Editing a nanobody against a Phytohabitans BON domain-containing protein

The target, a BON domain-containing protein from Phytohabitans (possibly one domain of it): MAPWPLPDDGSGQPPAHRPAPRTSRDRTLADDVVARLVGDERTRLQSIAVEVQNGVAILTGRVDTTDLMFVAGGLAWQTRGIIDVCNVLEPSDRDNDPAGT

The starting nanobody: QVQLVESGGGLVQPGGSLRLSCAASGFTFEFYNMNWVRQPPGKGLEWVSGIGYFNDITTYADSVEGRFTIIRDNDKKMVYLQMTSLKTEDTAVYYCAKDNRKSARPGPDGFDYDSEGQGTQVTVSS

Co-folded model of the target and the binder:
Amino acid sequence: MAPWPLPDDGSGQPPAHRPAPRTSRDRTLADDVVARLVGDERTRLQSIAVEVQNGVAILTGRVDTTDLMFVAGGLAWQTRGIIDVCNVLEPSDRDNDPAGT
Amino acid sequence: QVQLVESGGGLVQPGGSLRLSCAASGFTFEFYNMNWVRQPPGKGLEWVSGIGYFNDITTYADSVEGRFTIIRDNDKKMVYLQMTSLKTEDTAVYYCAKDNRKSARPGPDGFDYDSEGQGTQVTVSS
């Protein structure tokens, strides 16, 4: 079990070298990002996994097109409280570049 | 099909002003960074300015900062470049470019732009 993130605010509880557990705020943000993705017709049927760590949305999985990769990233950015997006979605489209992903 | 149609170029004297327009289609415009690049006579492409899809963050090449302003209109799928205090060095064909990178900050790094348009000629001459 990973400990909570330790802010440098004088609490005196330095974390071990393990990943900190996500805060309840991060879990709420992840739910909010998921709600945006499932609420949008373009992304609701795409295989997108969402994780939030310290306000950073991490998107993994596969989407049908490069455009959908950008749409999903943009919807995550629009979610209030998200401070950065790590978009690692893999598009499977073959309409622009056979050598691409 | 991605389509980018530039317009608004022309002949102008040094110190003059022009506003370039770019009409975009074929992609979900509001979720891409957009850029202006230019090609001076006999030279390669040169990044000019970019505008992000998040918070409309703007970036500029040092050579144009303070003189050019990039603007986007997501409802009309348009990008504009307002140019003022034009110099002879600004003479170029100007292209609107869709940014194919995943970075939220527009900029020159990695020149992976989708530039499908014919461009618009700007000539700054006495």

The site is largely helical, with a strand alongside. In the binder's first recognition loop, CDR1, Thr28 and Tyr32 hydrogen-bond to target Asp67, Glu30 forms a salt bridge with target Arg42, and Phe31 lies against target Val71, Gly74, Leu75 and Gln78. In CDR2, Tyr53 and Phe54 meet target Trp77. In CDR3, Lys102 reaches target Met69 and Asn87, while Ala104 also touches target Trp77.

Numbering is sequential along each chain and follows no antibody scheme. The structures and binding effects here are all model predictions, so experiments might show something different.

1. Problem: What does Thr28Asp + Asp99Ile + Lys102Leu do to the starting design? Solution: It comes out far behind in the prediction, and the start remains the running best. No reliable pose emerges. Asp28 would put a negative charge beside target Asp67, and leucine lacks the amino group that lysine can offer the backbone of target Asn87. Either could contribute.

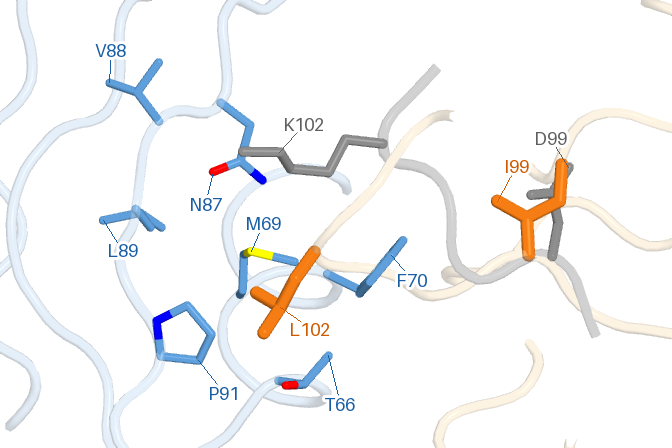
Lys102Leu + Asp99Ile laid onto the earlier pose near target Met69, Phe70 and Asn87, with old side chains gray, new ones orange and target residues blue. Only one of the repeated predictions is pictured each time, with dashes for its possible hydrogen bonds; a bond that most other predictions lack is treated as absent in the text.

2. Problem: How does Tyr53Ile + Lys102Pro + Gly110Ser fare? Solution: Predicted affinity is higher, and all three edits enter the running best. Ile53 still rests against target Trp77, but gives up tyrosine's hydrogen bond to it and the contact with target Gly74. Pro102 stays against target Met69 and Asn87, loses the hydrogen bond to the latter, and gains target Phe70. Ser110 makes no lasting contact, and binder Ala104 loosens from target Trp77. Proline may stiffen CDR3 while suiting this largely nonpolar patch, though no edit can be credited alone.

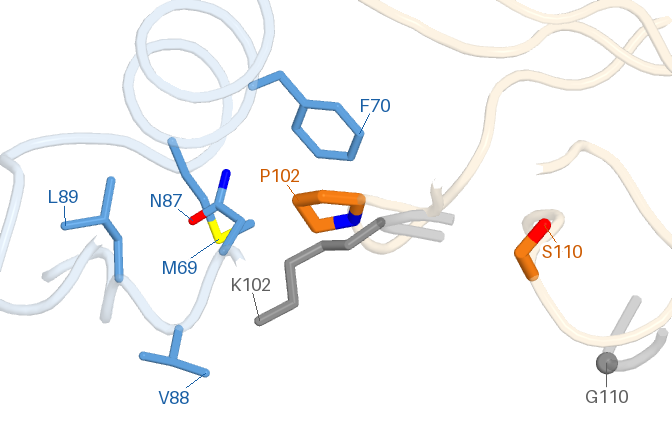
Lys102Pro + Gly110Ser, shown with target Met69, Phe70 and Asn87.

3. Problem: What follows from Tyr32Glu + Arg101Tyr? Solution: The design is far inferior by the score, with no dependable pose. Tyr32 donated a hydrogen bond to target Asp67 and leaned on target Phe70, whereas glutamate has no ring and may repel the aspartate. Arg101, in CDR3, only grazed target Phe70 and Arg94, so its part is less clear.

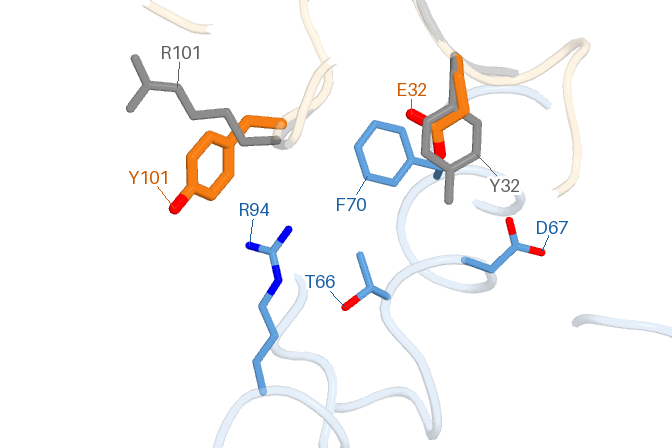
Arg101Tyr + Tyr32Glu laid onto the earlier pose, with target Asp67, Phe70 and Arg94.

4. Problem: Where does Tyr32Arg + Asn55Arg + Pro102Gly land? Solution: Far behind the running best in the prediction. Arginine at 32 might seem a natural partner for target Asp67, but the binder cannot be placed with confidence. Glycine removes the proline ring from target Met69 and Phe70 and probably loosens CDR3. Asn55, in CDR2, had no stable contact to lose.

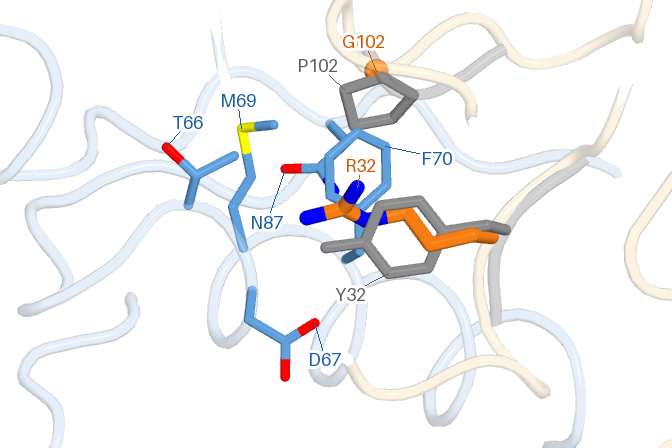
Tyr32Arg + Pro102Gly near target Asp67, Met69, Phe70 and Asn87.

5. Problem: What is the effect of Ile53Tyr + Phe54Tyr + Pro102Ile? Solution: Predicted affinity is much lower, and the binder adopts a different pose. Both new tyrosines leave target Trp77: Tyr53 meets target Val38 and hydrogen-bonds to the backbone of target Arg44, while Tyr54 lies against target Arg44 and Leu45. Ile102 sits among target Leu37, Val38, Arg44 and Ile48, pairing backbones with the last. Plausible contacts on another surface need not make a better design.

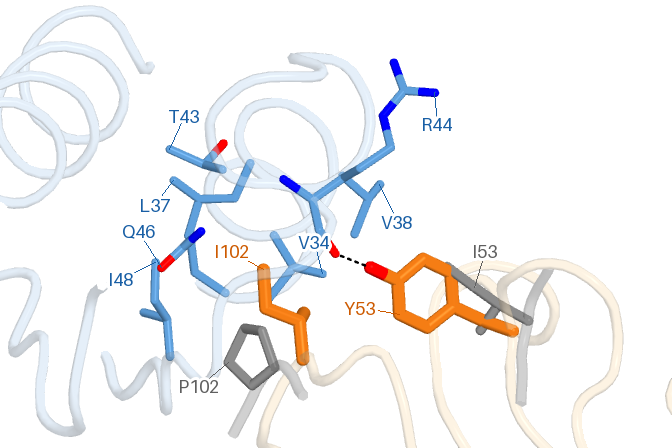
Pro102Ile + Ile53Tyr, with the old binder laid onto the new pose near target Leu37, Val38, Arg44 and Ile48.

6. Problem: How does Phe31Gly + Tyr32Thr + Asn100Arg compare? Solution: By the score it is far inferior, and its pose is uncertain. CDR1 loses two rings that together covered the target helix from Asp67 to Gln78. In CDR3, Asn100 made a backbone hydrogen bond to target Arg94, and an arginine there could repel that partner.

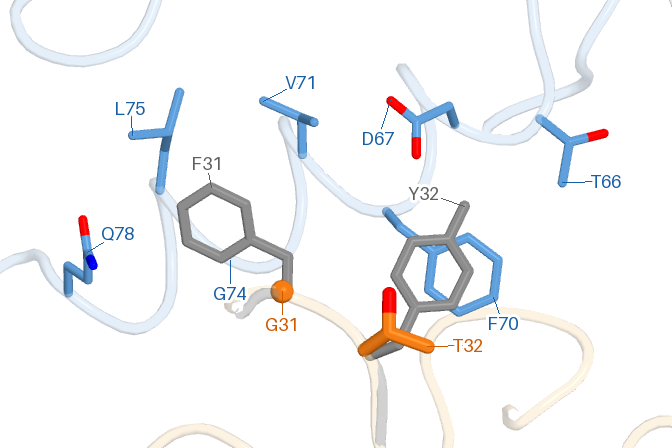
Phe31Gly + Tyr32Thr laid onto the earlier pose, with target Asp67, Phe70, Val71 and Leu75.

7. Problem: What happens with Tyr32Phe + Asn100Phe? Solution: The pair comes out far behind in the prediction, without a settled pose. Phe32 keeps the ring but lacks the hydroxyl for bonding to target Asp67. That suggests the hydroxyl matters, although a bulky nonpolar residue at 100, beside target Arg94, could equally be responsible.

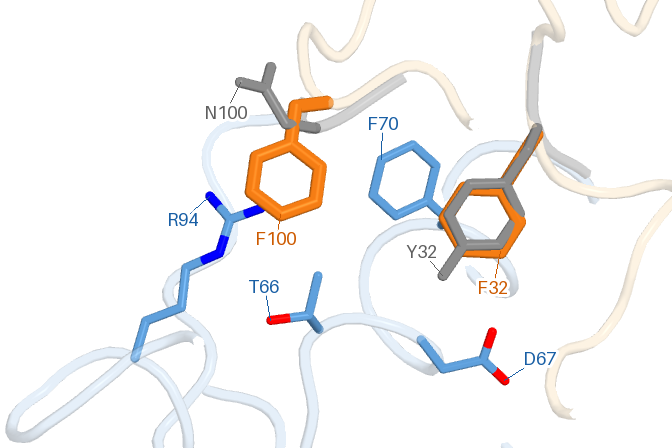
Tyr32Phe + Asn100Phe laid onto the earlier pose near target Asp67, Phe70 and Arg94.

8. Problem: Does Phe54Trp + Asp99Gly + Asn100Val help or hurt? Solution: Predicted affinity is far lower, and no trustworthy pose results. Tryptophan may be too large for the place Phe54 held against target Trp77. Asp99 only brushed target Phe70, but replacing it along with Asn100 could reshape CDR3 where it meets target Arg94.

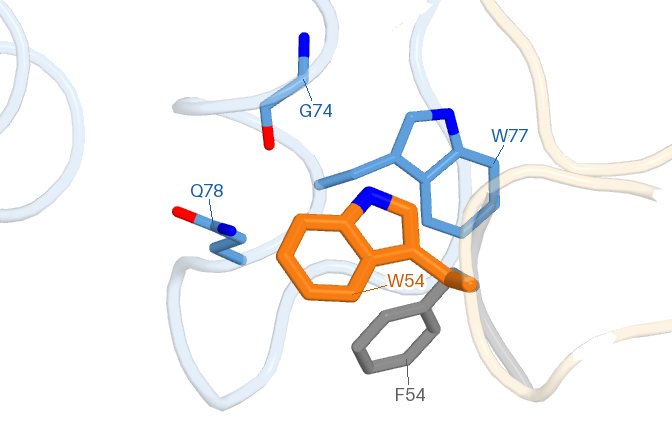
Phe54Trp laid onto the earlier pose, with target Gly74, Trp77 and Gln78.

9. Problem: What comes of Tyr32Leu + Pro102Met? Solution: It is far inferior by the score, leaving the pose unresolved. Leucine's side chain cannot hydrogen-bond to target Asp67, and methionine is flexible where proline held a compact ring against target Met69 and Phe70. Nonpolar character alone seems insufficient for at least one of these positions.

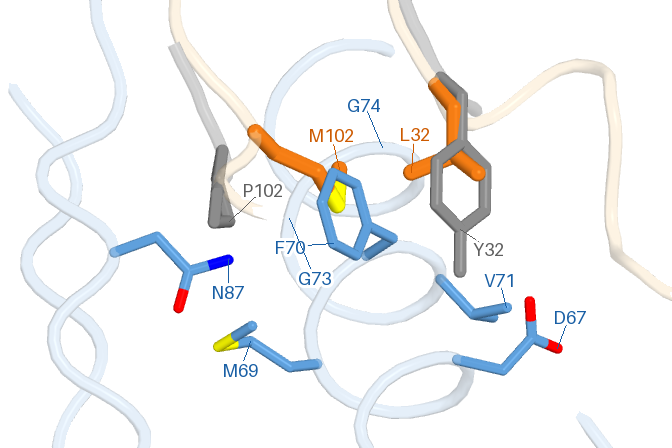
Pro102Met + Tyr32Leu laid onto the earlier pose near target Asp67, Met69, Phe70 and Asn87.

10. Problem: How does the design respond to Phe31Val + Pro102Leu + Ala104His? Solution: It falls far behind in the prediction and has no reliable placement. Valine probably cannot span the stretch from target Phe70 to Gln78 as Phe31 did. Leucine frees the backbone at 102, and histidine adds bulk where Ala104 just skimmed target Trp77 and Asp84.

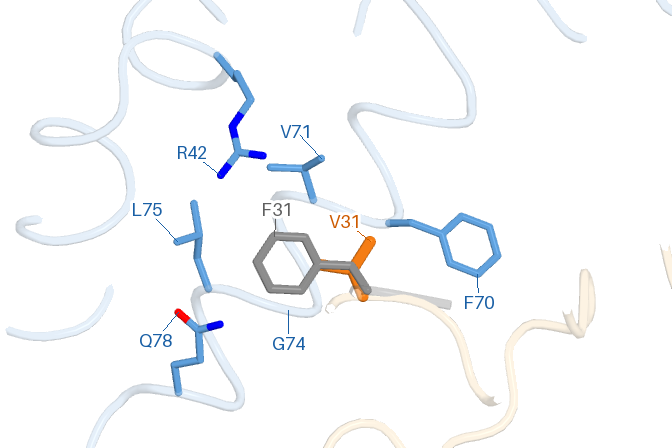
Phe31Val with target Phe70, Val71, Gly74, Leu75 and Gln78.

11. Problem: What about Asp99Lys + Pro102Trp + Ala104Val, all in CDR3? Solution: Predicted affinity is much lower. Without a credible pose, the cause can only be inferred. The charge at 99 is reversed, a large indole replaces proline beside target Met69, Phe70 and Asn87, and valine offers nothing polar to target Asp84.

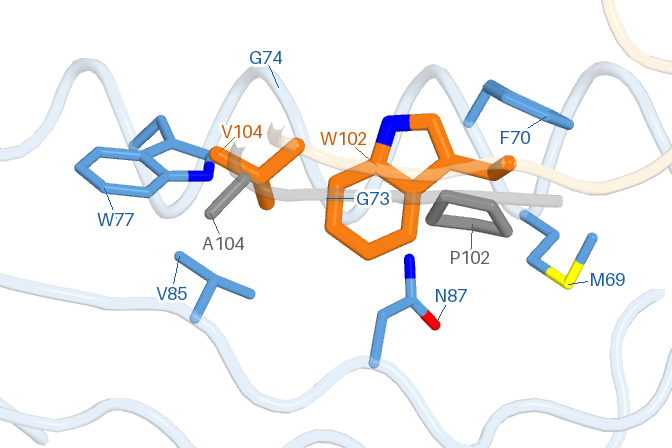
Pro102Trp + Ala104Val laid onto the earlier pose, with target Met69, Phe70, Trp77 and Asn87.

12. Problem: Which way does Glu30Arg + Asn100Arg move the design? Solution: The result is far inferior by the score, and the pose is in doubt. In the running best, Glu30 only lightly touches target Arg42, while Asn100 bonds to target Arg94. Each edit would bring an arginine near a target arginine, so charge repulsion is a reasonable guess.

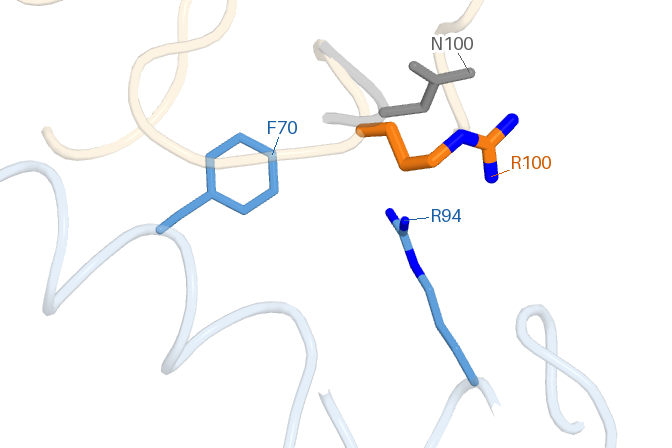
Asn100Arg laid onto the earlier pose near target Phe70 and Arg94.

13. Problem: How does Tyr32His + Pro102Gly perform? Solution: In the prediction it comes out far behind, with no firm pose. Histidine is aromatic and can donate a hydrogen bond, but it is shorter than tyrosine and may not reach target Asp67. Pro102Gly, shared with design 4, again removes the ring beside target Phe70, so histidine cannot be judged separately.

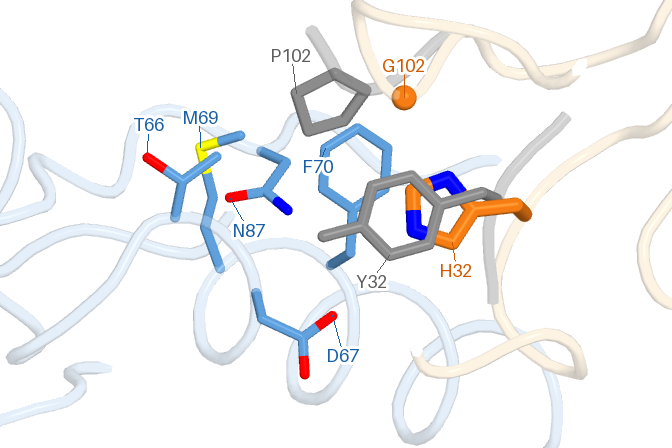
Tyr32His + Pro102Gly with target Asp67, Met69, Phe70 and Asn87.

14. Problem: What does Phe27Trp + Ala104Lys bring? Solution: A far lower predicted affinity. Lys104 lies against target Trp77 and Asp84 and forms a salt bridge with the aspartate, while Trp27 in CDR1 hardly touches target Asp67, like Phe27 before it. These contacts do not explain the loss, and they show that a design can gain a salt bridge yet fare worse.

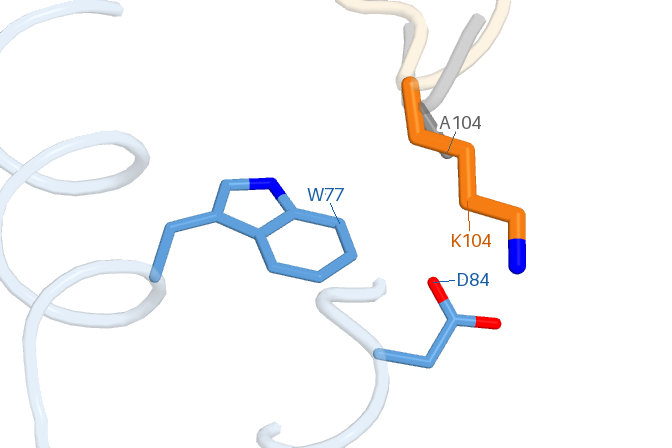
Ala104Lys beside target Trp77 and Asp84.

15. Problem: Where does Phe31Tyr + Asp99Met stand? Solution: It is far inferior to the running best by the score, and cannot be placed reliably. Tyrosine adds a hydroxyl that may fit poorly near nonpolar target Val71 and Leu75. Alternatively, Asp99 may support the shape of CDR3 despite its faint contact with target Phe70.

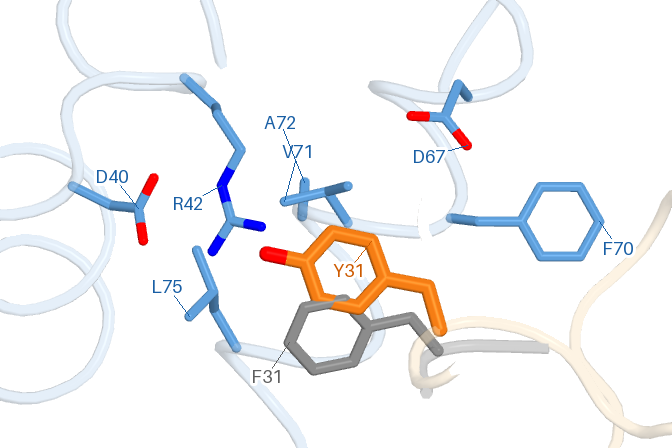
Phe31Tyr laid onto the earlier pose, with target Arg42, Phe70, Val71 and Leu75.

16. Problem: What results from Phe31Thr + Asn100Asp? Solution: This design lands far behind in the prediction, its pose undetermined. Aspartate could in principle complement target Arg94, but small, polar threonine gives up the broad ring that covered target Val71 and Gly74. Any benefit from the new charge may be hidden by that loss.

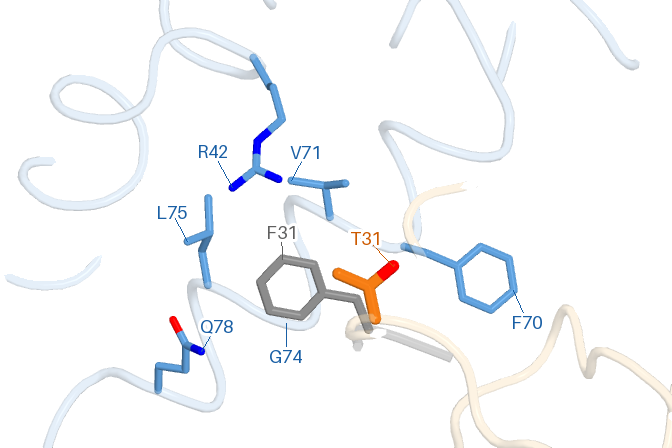
Phe31Thr laid onto the earlier pose near target Val71, Gly74, Leu75 and Gln78.

17. Problem: How does Ile53Met + Phe54Ile + Asp99Trp turn out? Solution: Predicted affinity is much lower, and no convincing pose appears. Both CDR2 residues that met target Trp77 stay nonpolar but change shape, which may spoil their fit. Tryptophan at 99 could also crowd CDR3 near target Phe70.

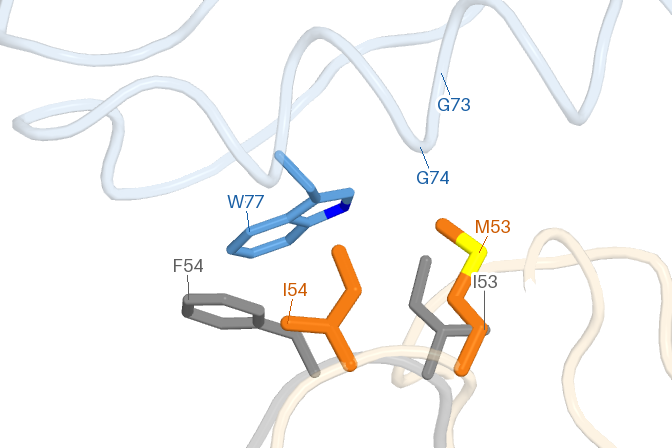
Ile53Met + Phe54Ile laid onto the earlier pose, with target Gly73, Gly74 and Trp77.

18. Problem: What does Tyr32Asn + Asp99Met do? Solution: By the score it is far inferior, again lacking a dependable pose. Asparagine can hydrogen-bond, but has neither tyrosine's reach toward target Asp67 nor its ring for target Phe70. Asp99Met also appeared in design 15 and may contribute to both losses.

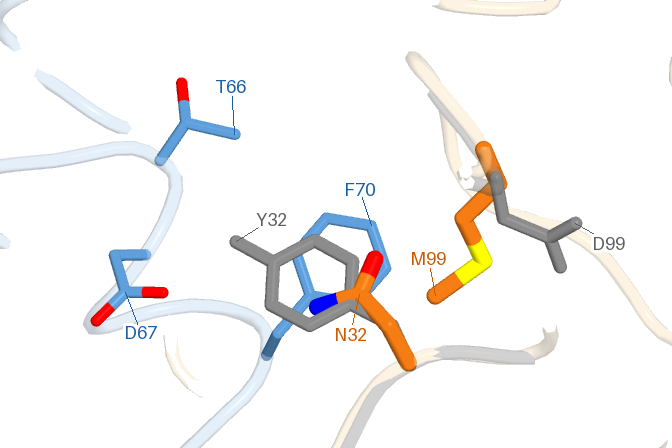
Tyr32Asn + Asp99Met laid onto the earlier pose near target Thr66, Asp67 and Phe70.

19. Problem: How does Asn55Arg + Ala104Ser compare? Solution: It comes out ahead in the prediction and becomes the running best. Where alanine only skimmed the surface, Ser104 hydrogen-bonds to Asp84 on a target strand. A small hydroxyl plausibly suits that carboxylate without adding much bulk. Arg55, like Asn55, makes no persistent contact, but its contribution cannot be excluded.

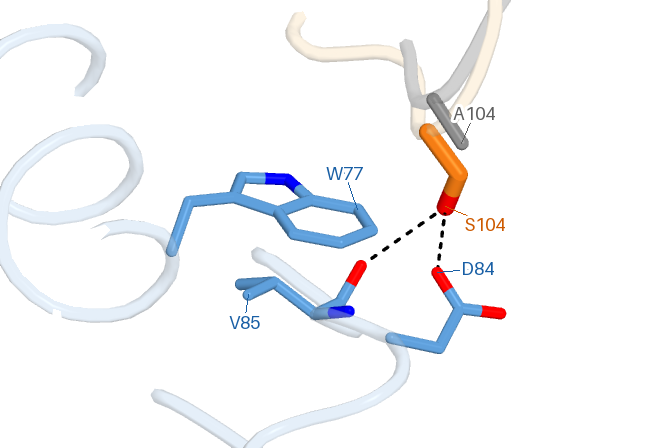
Ala104Ser with target Trp77, Asp84 and Val85.

The best overall is design 19, carrying Tyr53Ile + Asn55Arg + Lys102Pro + Ala104Ser + Gly110Ser. It comes out far ahead of the start in the prediction, and its interface is modelled with confidence.

Its sequence: QVQLVESGGGLVQPGGSLRLSCAASGFTFEFYNMNWVRQPPGKGLEWVSGIGIFRDITTYADSVEGRFTIIRDNDKKMVYLQMTSLKTEDTAVYYCAKDNRPSSRPGPDSFDYDSEGQGTQVTVSS

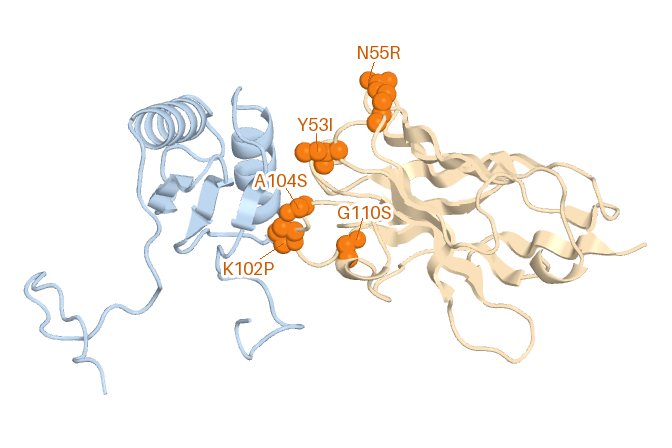
The whole final complex, with the target pale blue, the binder pale orange and side chains that differ from the start as orange spheres.

The predictions favor a binder that covers the target's helical face with rings and places hydrogen-bond donors at its aspartates. In CDR1, that means Thr28 and Tyr32 bonding to target Asp67, the tyrosine ring on target Phe70, and Phe31 over target Val71, Gly74 and Gln78. In CDR2, nonpolar Ile53 and aromatic Phe54 meet target Trp77. In CDR3, Asp99 rests against target Phe70, neutral polar Asn100 bonds to target Arg94, compact Pro102 fits against target Met69, Phe70 and Asn87, and small Ser104 bonds to target Asp84.

The predictions disfavor designs that replace binder Phe31, Tyr32, Phe54, Asp99, Asn100 or Pro102, put something larger than serine at 104, or add like charges near target Asp67, Arg42 or Arg94, although the final design tolerates its own Arg101 close to target Arg94. Every edit came with others, so these preferences describe combinations more securely than any single residue.